Biochemist: The target is the Secretin/TonB short N-terminal domain-containing protein from Shewanella: MKDDTVKNIAGILLLLSLTACNSNTQTPVSSDRCDVSSDYQLDFQRLDETLQQIAHGSGCFIEADLNEIGAVKPNAVIGRYSVLQAVEQAIAGKGLTVKRDKQNGLTISKA

The starting nanobody, numbered sequentially along its chain, is: EVQLVESGGGLVQPGGSLRLSCAASDYTFSRYDMGWYRQAPGKGREFVAAIEISGITEYADSVKGRFTISRDNSKNTVYLQMNSLRAEDTAVYYCAAFFTGGSGLSYWGQGTQVTVSS

Folding the sequences together gives this model.
């Protein structure tokens, strides 16, 4: 049992609580899916393809009007990035911005 | 890339009916939730109706009971049947496609004009 935080709660029988396994807190704020890192290897000619791959399965809700920005040629996203960092890499220098607009949510628009 | 082309708009008298169609260019049409939005002059874009991949539908309160959205995945087409039209339904109607999987990534058509006047 590597979760000693529970054991250190005084006064309560070993409960439990458990939940947190957090031993190695290497994860950043665990509550926002846009901060979860993955390994990417994306080198599409169109931003709409890159964004669809970044968003798929991430749990991070990425809003964008693809008629407006989908044809932009993105930068390659190769390496380990959080979802937000992957979007930032893809759009850097392209006249676009990304912002957090809610928990687990990003919006991309023209700068 | 998804291209959406609306058709079926026109001029109609109050109480009349129109059927809008939106044809999509992408063979993966069945992976999109589809919707209709409208924009009257001087106003913001307003939700009208949506249909999910699963077939679940949703409508704005102002159109419930008068409008019906449907989709035909074999033809990559979404429809909006508009009955009992009123002057306040006058607007440009836009078709929208949303990539499912929890994203807000969207494509929009160019719009079709619907005018309801006597």
């Amino acid at each position: 049992m590597k979760d000693d935080t529970v054991k250190n709660i005084a006064g309560i029988l070993l409960l439990l609580s458990l939940t947190a396994c957090n031993s190695n807190t290497q994860t950043p704020v665990s509550s926002d899916r846009c901060d979860v890192s993955s390994d990417y290897q994306l080198d599409f000619q169109r931003l709409d393809e890159t964004l669809q791959q970044i968003a798929h399965g991430s749990g991070c809700f990425i809003e964008a009007d693809l008629n407006e920005i989908g044809a932009v040629k993105p930068n390659a996203v190769i390496g380990r990035y959080s979802v937000l960092q992957a979007v930032e890499q893809a759009i850097a220098g392209k006249g676009l911005t990304v912002k957090r607009d809610k928990q687990n949510g990003l919006t991309i628009s023209k700068a | 890339e998804v291209q959406l082309v609306e058709s079926g708009g026109g001029l109609v008298q109050p109480g009349g009916s129109l059927r809008l169609s939106c044809a999509a260019s992408d063979y993966t049409f069945s992976r999109y939730d589809m919707g209709w939005y409208r924009q009257a002059p001087g106003k913001g874009r307003e939700f009208v109706a949506a249909i999910e991949i699963s077939g679940i539908t949703e409508y704005a309160d102002s159109v419930k009971g008068r409008f019906t959205i449907s989709r035909d995945n074999s033809k990559n087409t979404v429809y909006l049947q508009m009955n009992s039209l009123r002057a306040e339904d006058t607007a440009v109607y836009y078709c929208a496609a949303f990539f499912t999987g929890g994203s807000g990534l969207s494509y929009w058509g160019q719009g079709t004009q619907v005018t309801v006047s006597s």

Structural biologist: Every structure and outcome here is a computed prediction, not a measurement.

Biochemist: Consider p.Gly104Phe + p.Leu105Lys in the binder's CDR3. Gly104 makes backbone hydrogen bonds with target Ile62 and Ala64. Leu105 also bonds to Ile62's backbone and packs against Leu51, Gln52, Ile62 and Leu66. Does predicted binding rise, fall or hold?

Structural biologist: It falls sharply, leaving no reliable pose. Crowding the paired backbones or putting charge into a greasy patch could each be responsible.

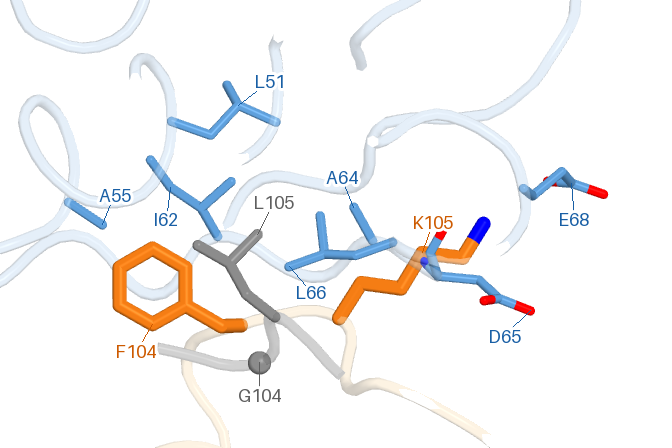
p.Gly104Phe + p.Leu105Lys near target Leu51, Ile62 and Leu66, with old side chains gray, new ones orange and target residues blue. Each close-up shows one of several predicted models, with close polar atoms joined by dashes; the description keeps to bonds found in a majority of the models.

Biochemist: My colleague expects p.Gly104Leu, replacing that backbone-bonded glycine alone, to bind worse than the parent, our best design so far. Does the prediction agree?

Structural biologist: Yes, far worse, with no dependable pose. Pairing with the target's strand may need glycine's flexibility or small size.

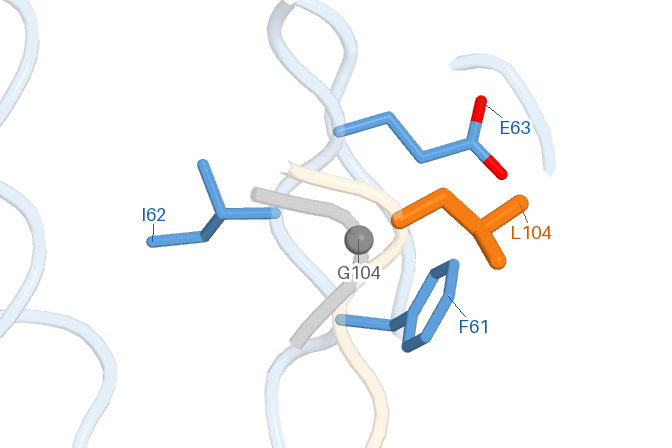
p.Gly104Leu beside target Phe61, Ile62 and Glu63.

Biochemist: Would p.Phe99Leu + p.Tyr107Arg strengthen the grip? In CDR3, Phe99 rests on target Gln52, while Tyr107 hydrogen-bonds to Asp48 and Gln52 and packs against Leu66.

Structural biologist: No, the predicted grip is much weaker and the pose uncertain. Both aromatic rings go, and either loss might matter.

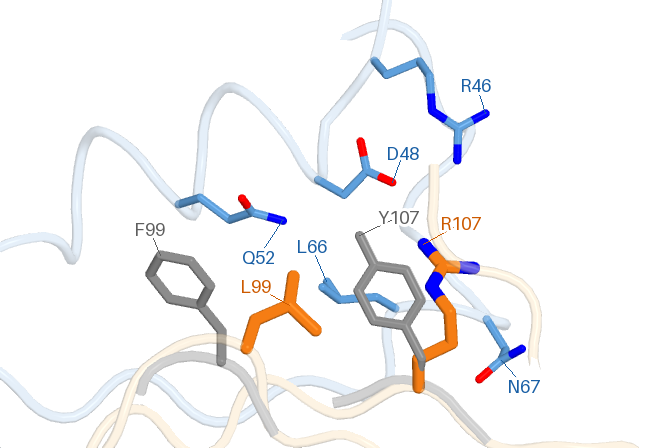
p.Phe99Leu + p.Tyr107Arg near target Asp48, Gln52 and Leu66.

Biochemist: Take p.Ser103Asp + p.Tyr107Arg. Ser103 only grazes target Ala55, Phe61 and Ile62, and Tyr107 again gives up Asp48, Gln52 and Leu66. What happens?

Structural biologist: Predicted binding drops steeply, with no settled pose. Arginine is common to both failures, suggesting it cannot replace the ring against Leu66, though neither step isolates it.

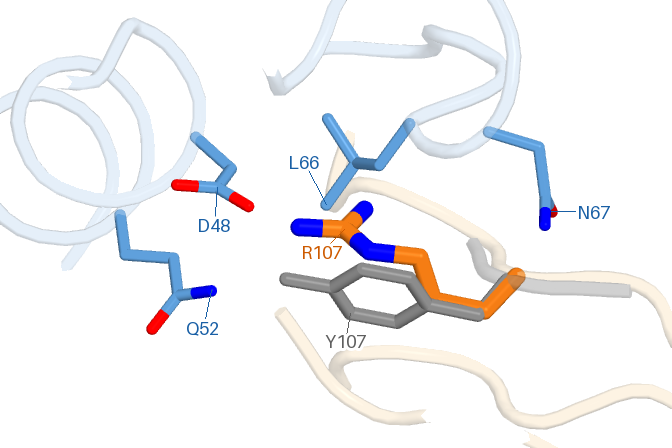
p.Tyr107Arg near target Asp48, Gln52, Leu66 and Asn67.

Biochemist: Is my colleague right that p.Leu105Tyr binds more poorly? The leucine sits among target Leu51, Gln52, Ile62 and Leu66.

Structural biologist: Yes, far more poorly in the prediction, which finds no convincing pose. That hollow probably suits a branched aliphatic group better than a long ring with a polar tip.

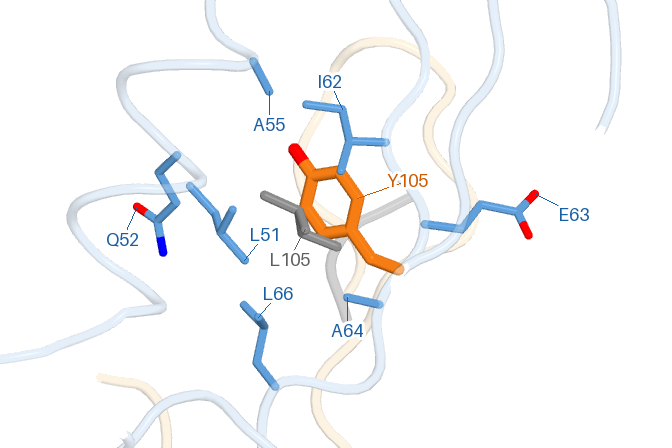
p.Leu105Tyr among target Leu51, Gln52, Ile62 and Leu66.

Biochemist: Would p.Gly104Arg, at the glycine bonded to target Ile62 and Ala64, tighten binding?

Structural biologist: No, predicted binding weakens, and the pose is unreliable. The loss is milder than with leucine, perhaps because target Glu63 offers an opposite charge nearby.

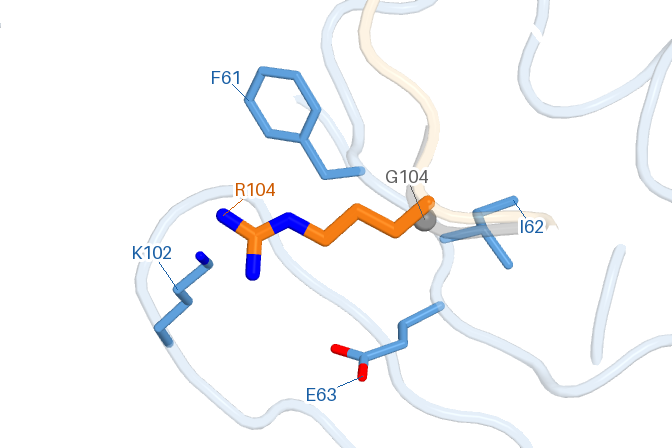
p.Gly104Arg near target Phe61, Ile62 and Glu63.

Biochemist: Consider p.Ser106Lys + p.Tyr107Trp. Ser106 pairs its backbone with target Ala64 and Leu66, and its hydroxyl bonds to Ala64's backbone. Tyr107 contacts Asp48, Gln52 and Leu66. Up, down or unchanged?

Structural biologist: Predicted binding goes up, and this becomes the parent. Lys106 keeps the backbone bonds, and Trp107 lies against Asp48, Leu66 and Asn67. The hydroxyl bonds disappear, and as the pose shifts, binder Glu1 loses its packing on target Arg46, and Leu105 on Gln52. A broader ring, a positive charge near acidic residues, or both may outweigh those losses.

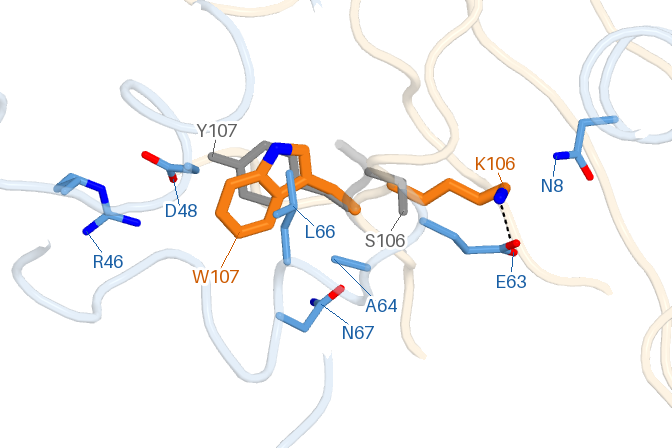
p.Ser106Lys + p.Tyr107Trp near target Asp48, Glu63, Ala64 and Leu66.

Biochemist: My colleague suspects p.Lys106Asp weakens binding. The lysine holds target Ala64 and Leu66 through its backbone. Is that suspicion borne out?

Structural biologist: Yes, the predicted loss is large, with no trustworthy pose. Target Glu63, Asp65 and Glu68 may repel aspartate, which also tends to disfavor an extended backbone.

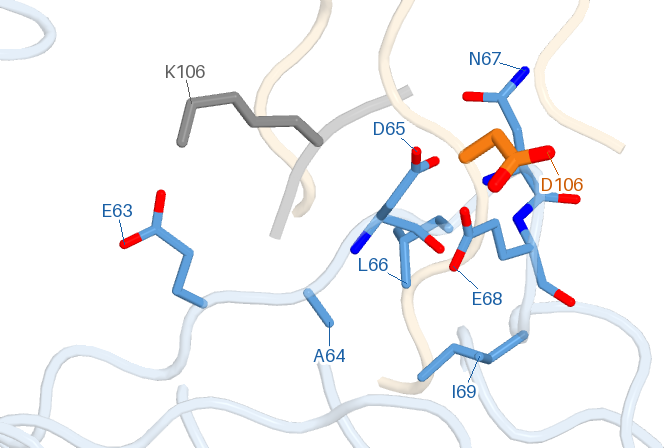
p.Lys106Asp near target Glu63, Asp65 and Glu68.

Biochemist: Would p.Gly104Asp + p.Trp107Leu improve the hold? Gly104 bonds to target Ile62 and Ala64, and Trp107 covers Asp48, Leu66 and Asn67.

Structural biologist: No, the modelled hold is far weaker, without a clear pose. Losing the glycine might suffice, so leucine's share is unknown.

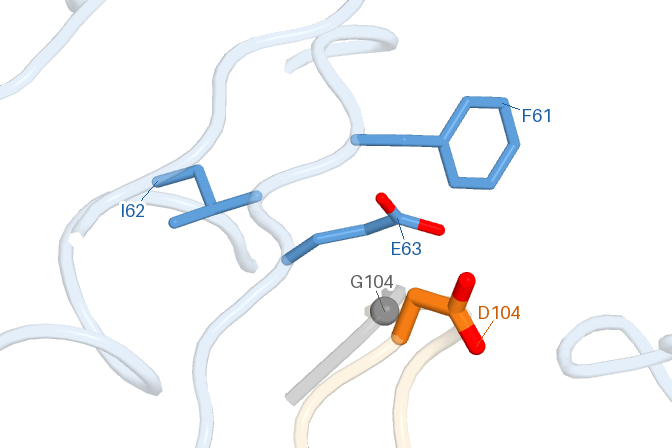
p.Gly104Asp beside target Phe61, Ile62 and Glu63.

Biochemist: Consider p.Thr100Ser, at a CDR3 residue with no steady target contact. Does it raise, lower or preserve predicted binding?

Structural biologist: It roughly preserves it, and the parent stays. The pose shifts, but serine makes no lasting contact either, so the methyl group seems dispensable.

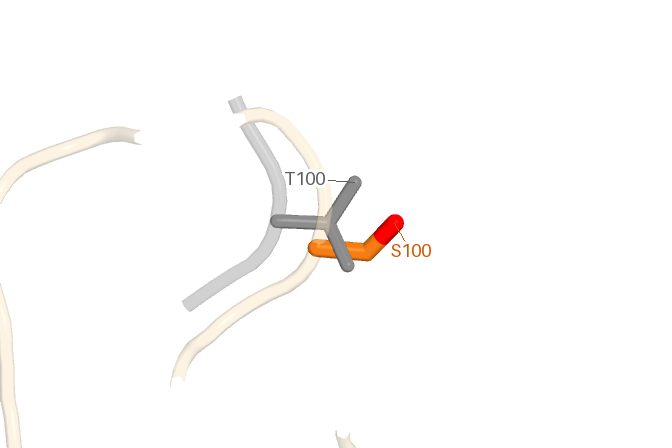
p.Thr100Ser, with no target residue close enough to draw.

Biochemist: Does p.Ile56Met bind more poorly, as my colleague thinks? This CDR2 isoleucine has no consistent contact with the target.

Structural biologist: No, predicted binding is comparable, so we keep the parent. Despite a shifted pose, methionine also stays clear of the target, which probably explains the indifference.

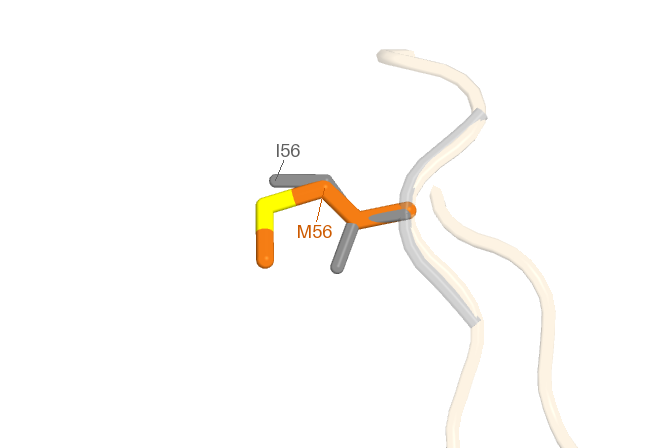
p.Ile56Met, with no target residue within drawing range.

Biochemist: Would p.Thr57Met + p.Gly104Ser strengthen binding? Thr57, in CDR2, makes no stable contact, while Gly104 bonds to target Ile62 and Ala64.

Structural biologist: No, it is predicted to be much weaker. In the altered pose, Ser104 keeps the Ile62 bond and touches Glu63 but loses the Ala64 bond, while Leu105 gains packing on Ala64. Met57 remains out of contact, making serine the likelier cause, though it isn't isolated.

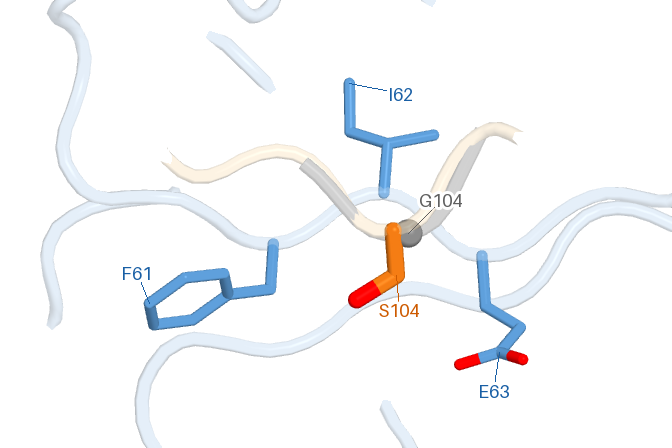
p.Gly104Ser beside target Phe61, Ile62 and Glu63.

Biochemist: Take p.Phe99Leu + p.Lys106Phe. Phe99 now packs against target Gln52 and Leu66, and Lys106 pairs with Ala64 and Leu66. Which way does binding go?

Structural biologist: Down, in the prediction. Leu99 retains Gln52 but loses Leu66. Phe106 keeps the backbone bonds and leans on Ala64 and Asp65. The pose moves, bringing Leu105 against target Gln52 and Ala64, and binder Trp108 against target Met1. The added packing apparently cannot make up for losing the ring at 99, the charge at 106, or both.

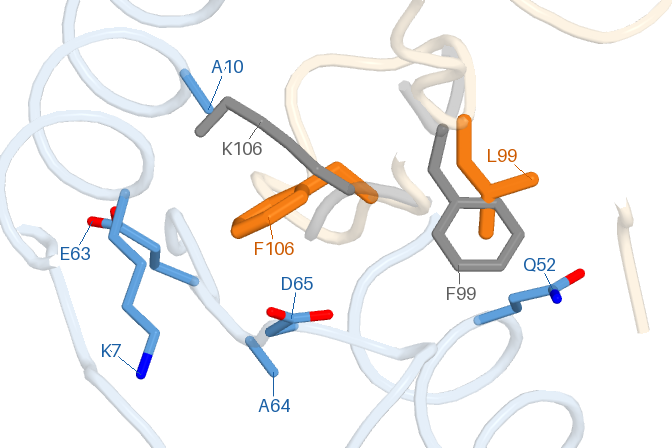
p.Phe99Leu + p.Lys106Phe near target Gln52, Ala64 and Asp65.

Biochemist: My colleague expects weaker binding from p.Gly104Leu + p.Trp107Tyr, which replaces the glycine bonded to target Ile62 and Ala64 and the tryptophan on Asp48, Leu66 and Asn67. Is that so?

Structural biologist: Yes, the computed binding is far weaker, with no credible pose. Leu104 was damaging alone earlier, so this says little about tyrosine.

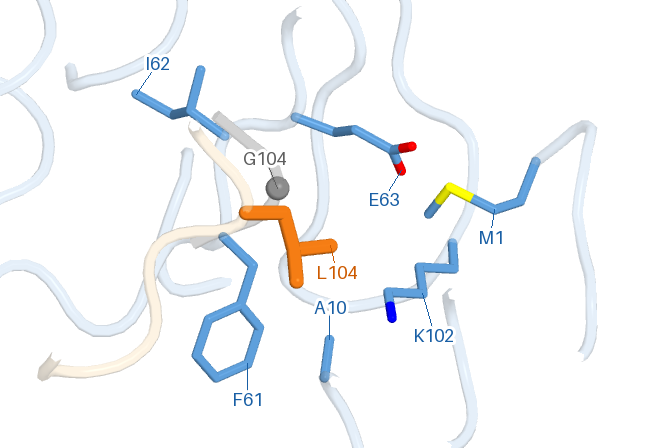
p.Gly104Leu near target Phe61, Ile62 and Glu63.

Biochemist: Would p.Gly102Leu strengthen the grip? This CDR3 glycine just brushes target Phe61.

Structural biologist: Yes, the predicted grip strengthens, giving a new parent. Leu102 still only skims Phe61, so its contacts don't explain the gain. The pose shifts, with Leu105 regaining Gln52 but losing its backbone bond to Ile62. Replacing glycine may stiffen the loop.

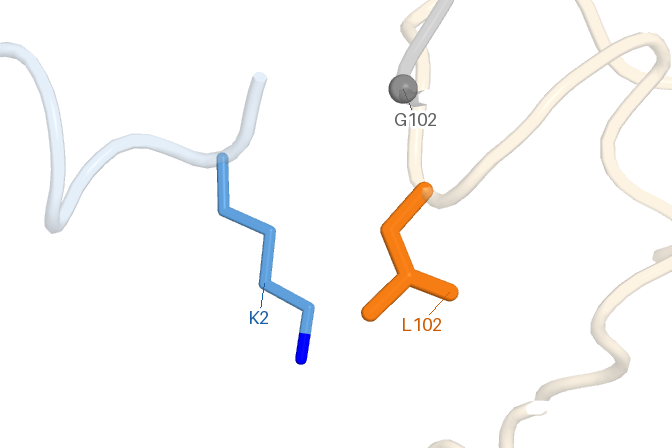
p.Gly102Leu near target Lys2.

Biochemist: Consider p.Phe99Gly + p.Leu105Tyr. In this parent, Phe99 touches target Asp48, Glu49, Gln52 and Leu66, and Leu105 touches Leu51, Gln52, Ile62 and Leu66. Better, worse or similar?

Structural biologist: Far worse by prediction, and the pose is unresolved. Tyr105 was already harmful alone, and stripping away the Phe99 ring may add to the damage.

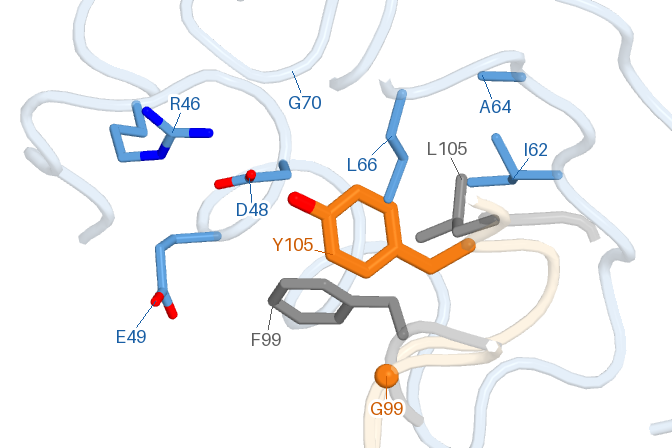
p.Phe99Gly + p.Leu105Tyr near target Asp48, Glu49, Ile62 and Leu66.

Biochemist: Is p.Gly104Asp alone a poorer binder, as my colleague believes? The glycine's backbone now bonds only to target Ala64.

Structural biologist: Yes, it is predicted to be much poorer. Asp104 keeps that bond but presses against Glu63, putting like charges together. The shifted pose adds a hydrogen bond from binder Tyr27 to target Glu49, apparently to little avail. Since neutral and positive replacements also lose, repulsion is probably only part of the reason.

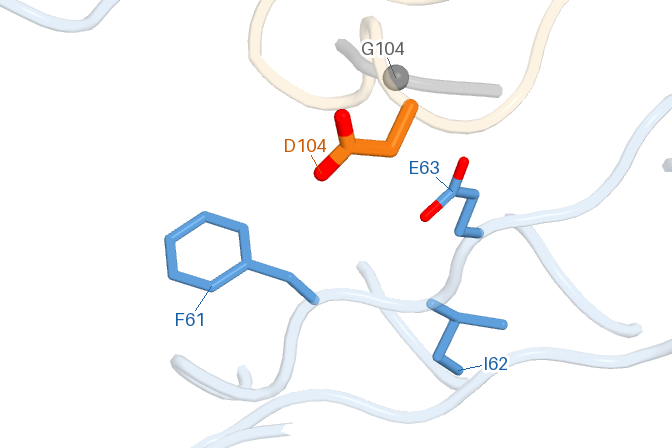
p.Gly104Asp next to target Phe61, Ile62 and Glu63.

Biochemist: Would p.Gly104Pro, at that same link to target Ala64, firm up binding?

Structural biologist: No, modelled binding falls heavily, and no pose is convincing. Proline restricts the backbone and lacks an amide hydrogen, both likely drawbacks for strand pairing.

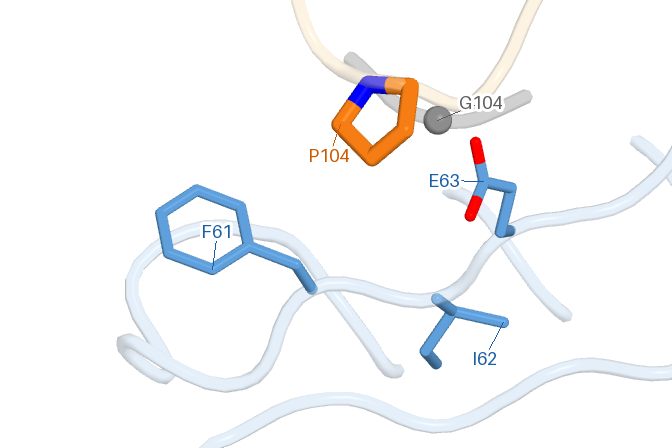
p.Gly104Pro beside target Phe61, Ile62 and Glu63.

Biochemist: Consider p.Leu102Val, where the leucine hardly reaches target Phe61. Does predicted binding rise, fall or hold?

Structural biologist: It rises, and valine is carried forward. With a shift in pose, Val102 settles against target Ala55 and His56. Its shorter, branched side chain may fit the end of that helix better.

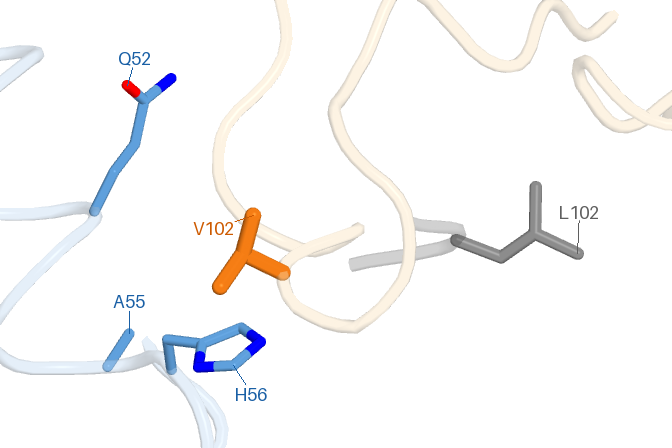
p.Leu102Val near target Gln52, Ala55 and His56.

Biochemist: Which design is best overall?

Structural biologist: The one carrying p.Gly102Val + p.Ser106Lys + p.Tyr107Trp, with a confidently modelled interface and far better predicted binding than the start: EVQLVESGGGLVQPGGSLRLSCAASDYTFSRYDMGWYRQAPGKGREFVAAIEISGITEYADSVKGRFTISRDNSKNTVYLQMNSLRAEDTAVYYCAAFFTGVSGLKWWGQGTQVTVSS

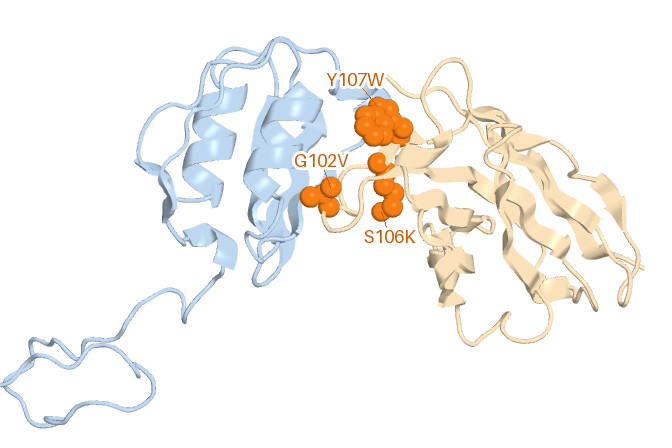
The final complex, with the target pale blue, the binder pale orange and side chains that differ from the start as orange spheres.

Biochemist: What does this target want from a binder?

Structural biologist: The predictions favor a CDR3 that lays its backbone along the target's strand and covers the neighboring helix. Binder Gly104 bonds to target Ala64, Lys106 to Ala64 and Leu66, and framework Trp108 to Asn67 while resting on Asp65. Leu105 supplies the aliphatic core against target Leu51, Gln52, Ile62, Ala64 and Leu66, and a compact hydrophobic residue at binder 102 meets Ala55 and His56.

They also favor aromatic rings at binder 99, over target Gln52, and 107, over Asp48 and Leu66, plus lysine at 106, though this evidence comes mostly from paired edits. Binder 56 and 100 tolerate the conservative swaps tried. The predictions argue against replacing Gly104, putting tyrosine or probably a charge at 105, and placing aspartate at 106 beside the target's acidic residues.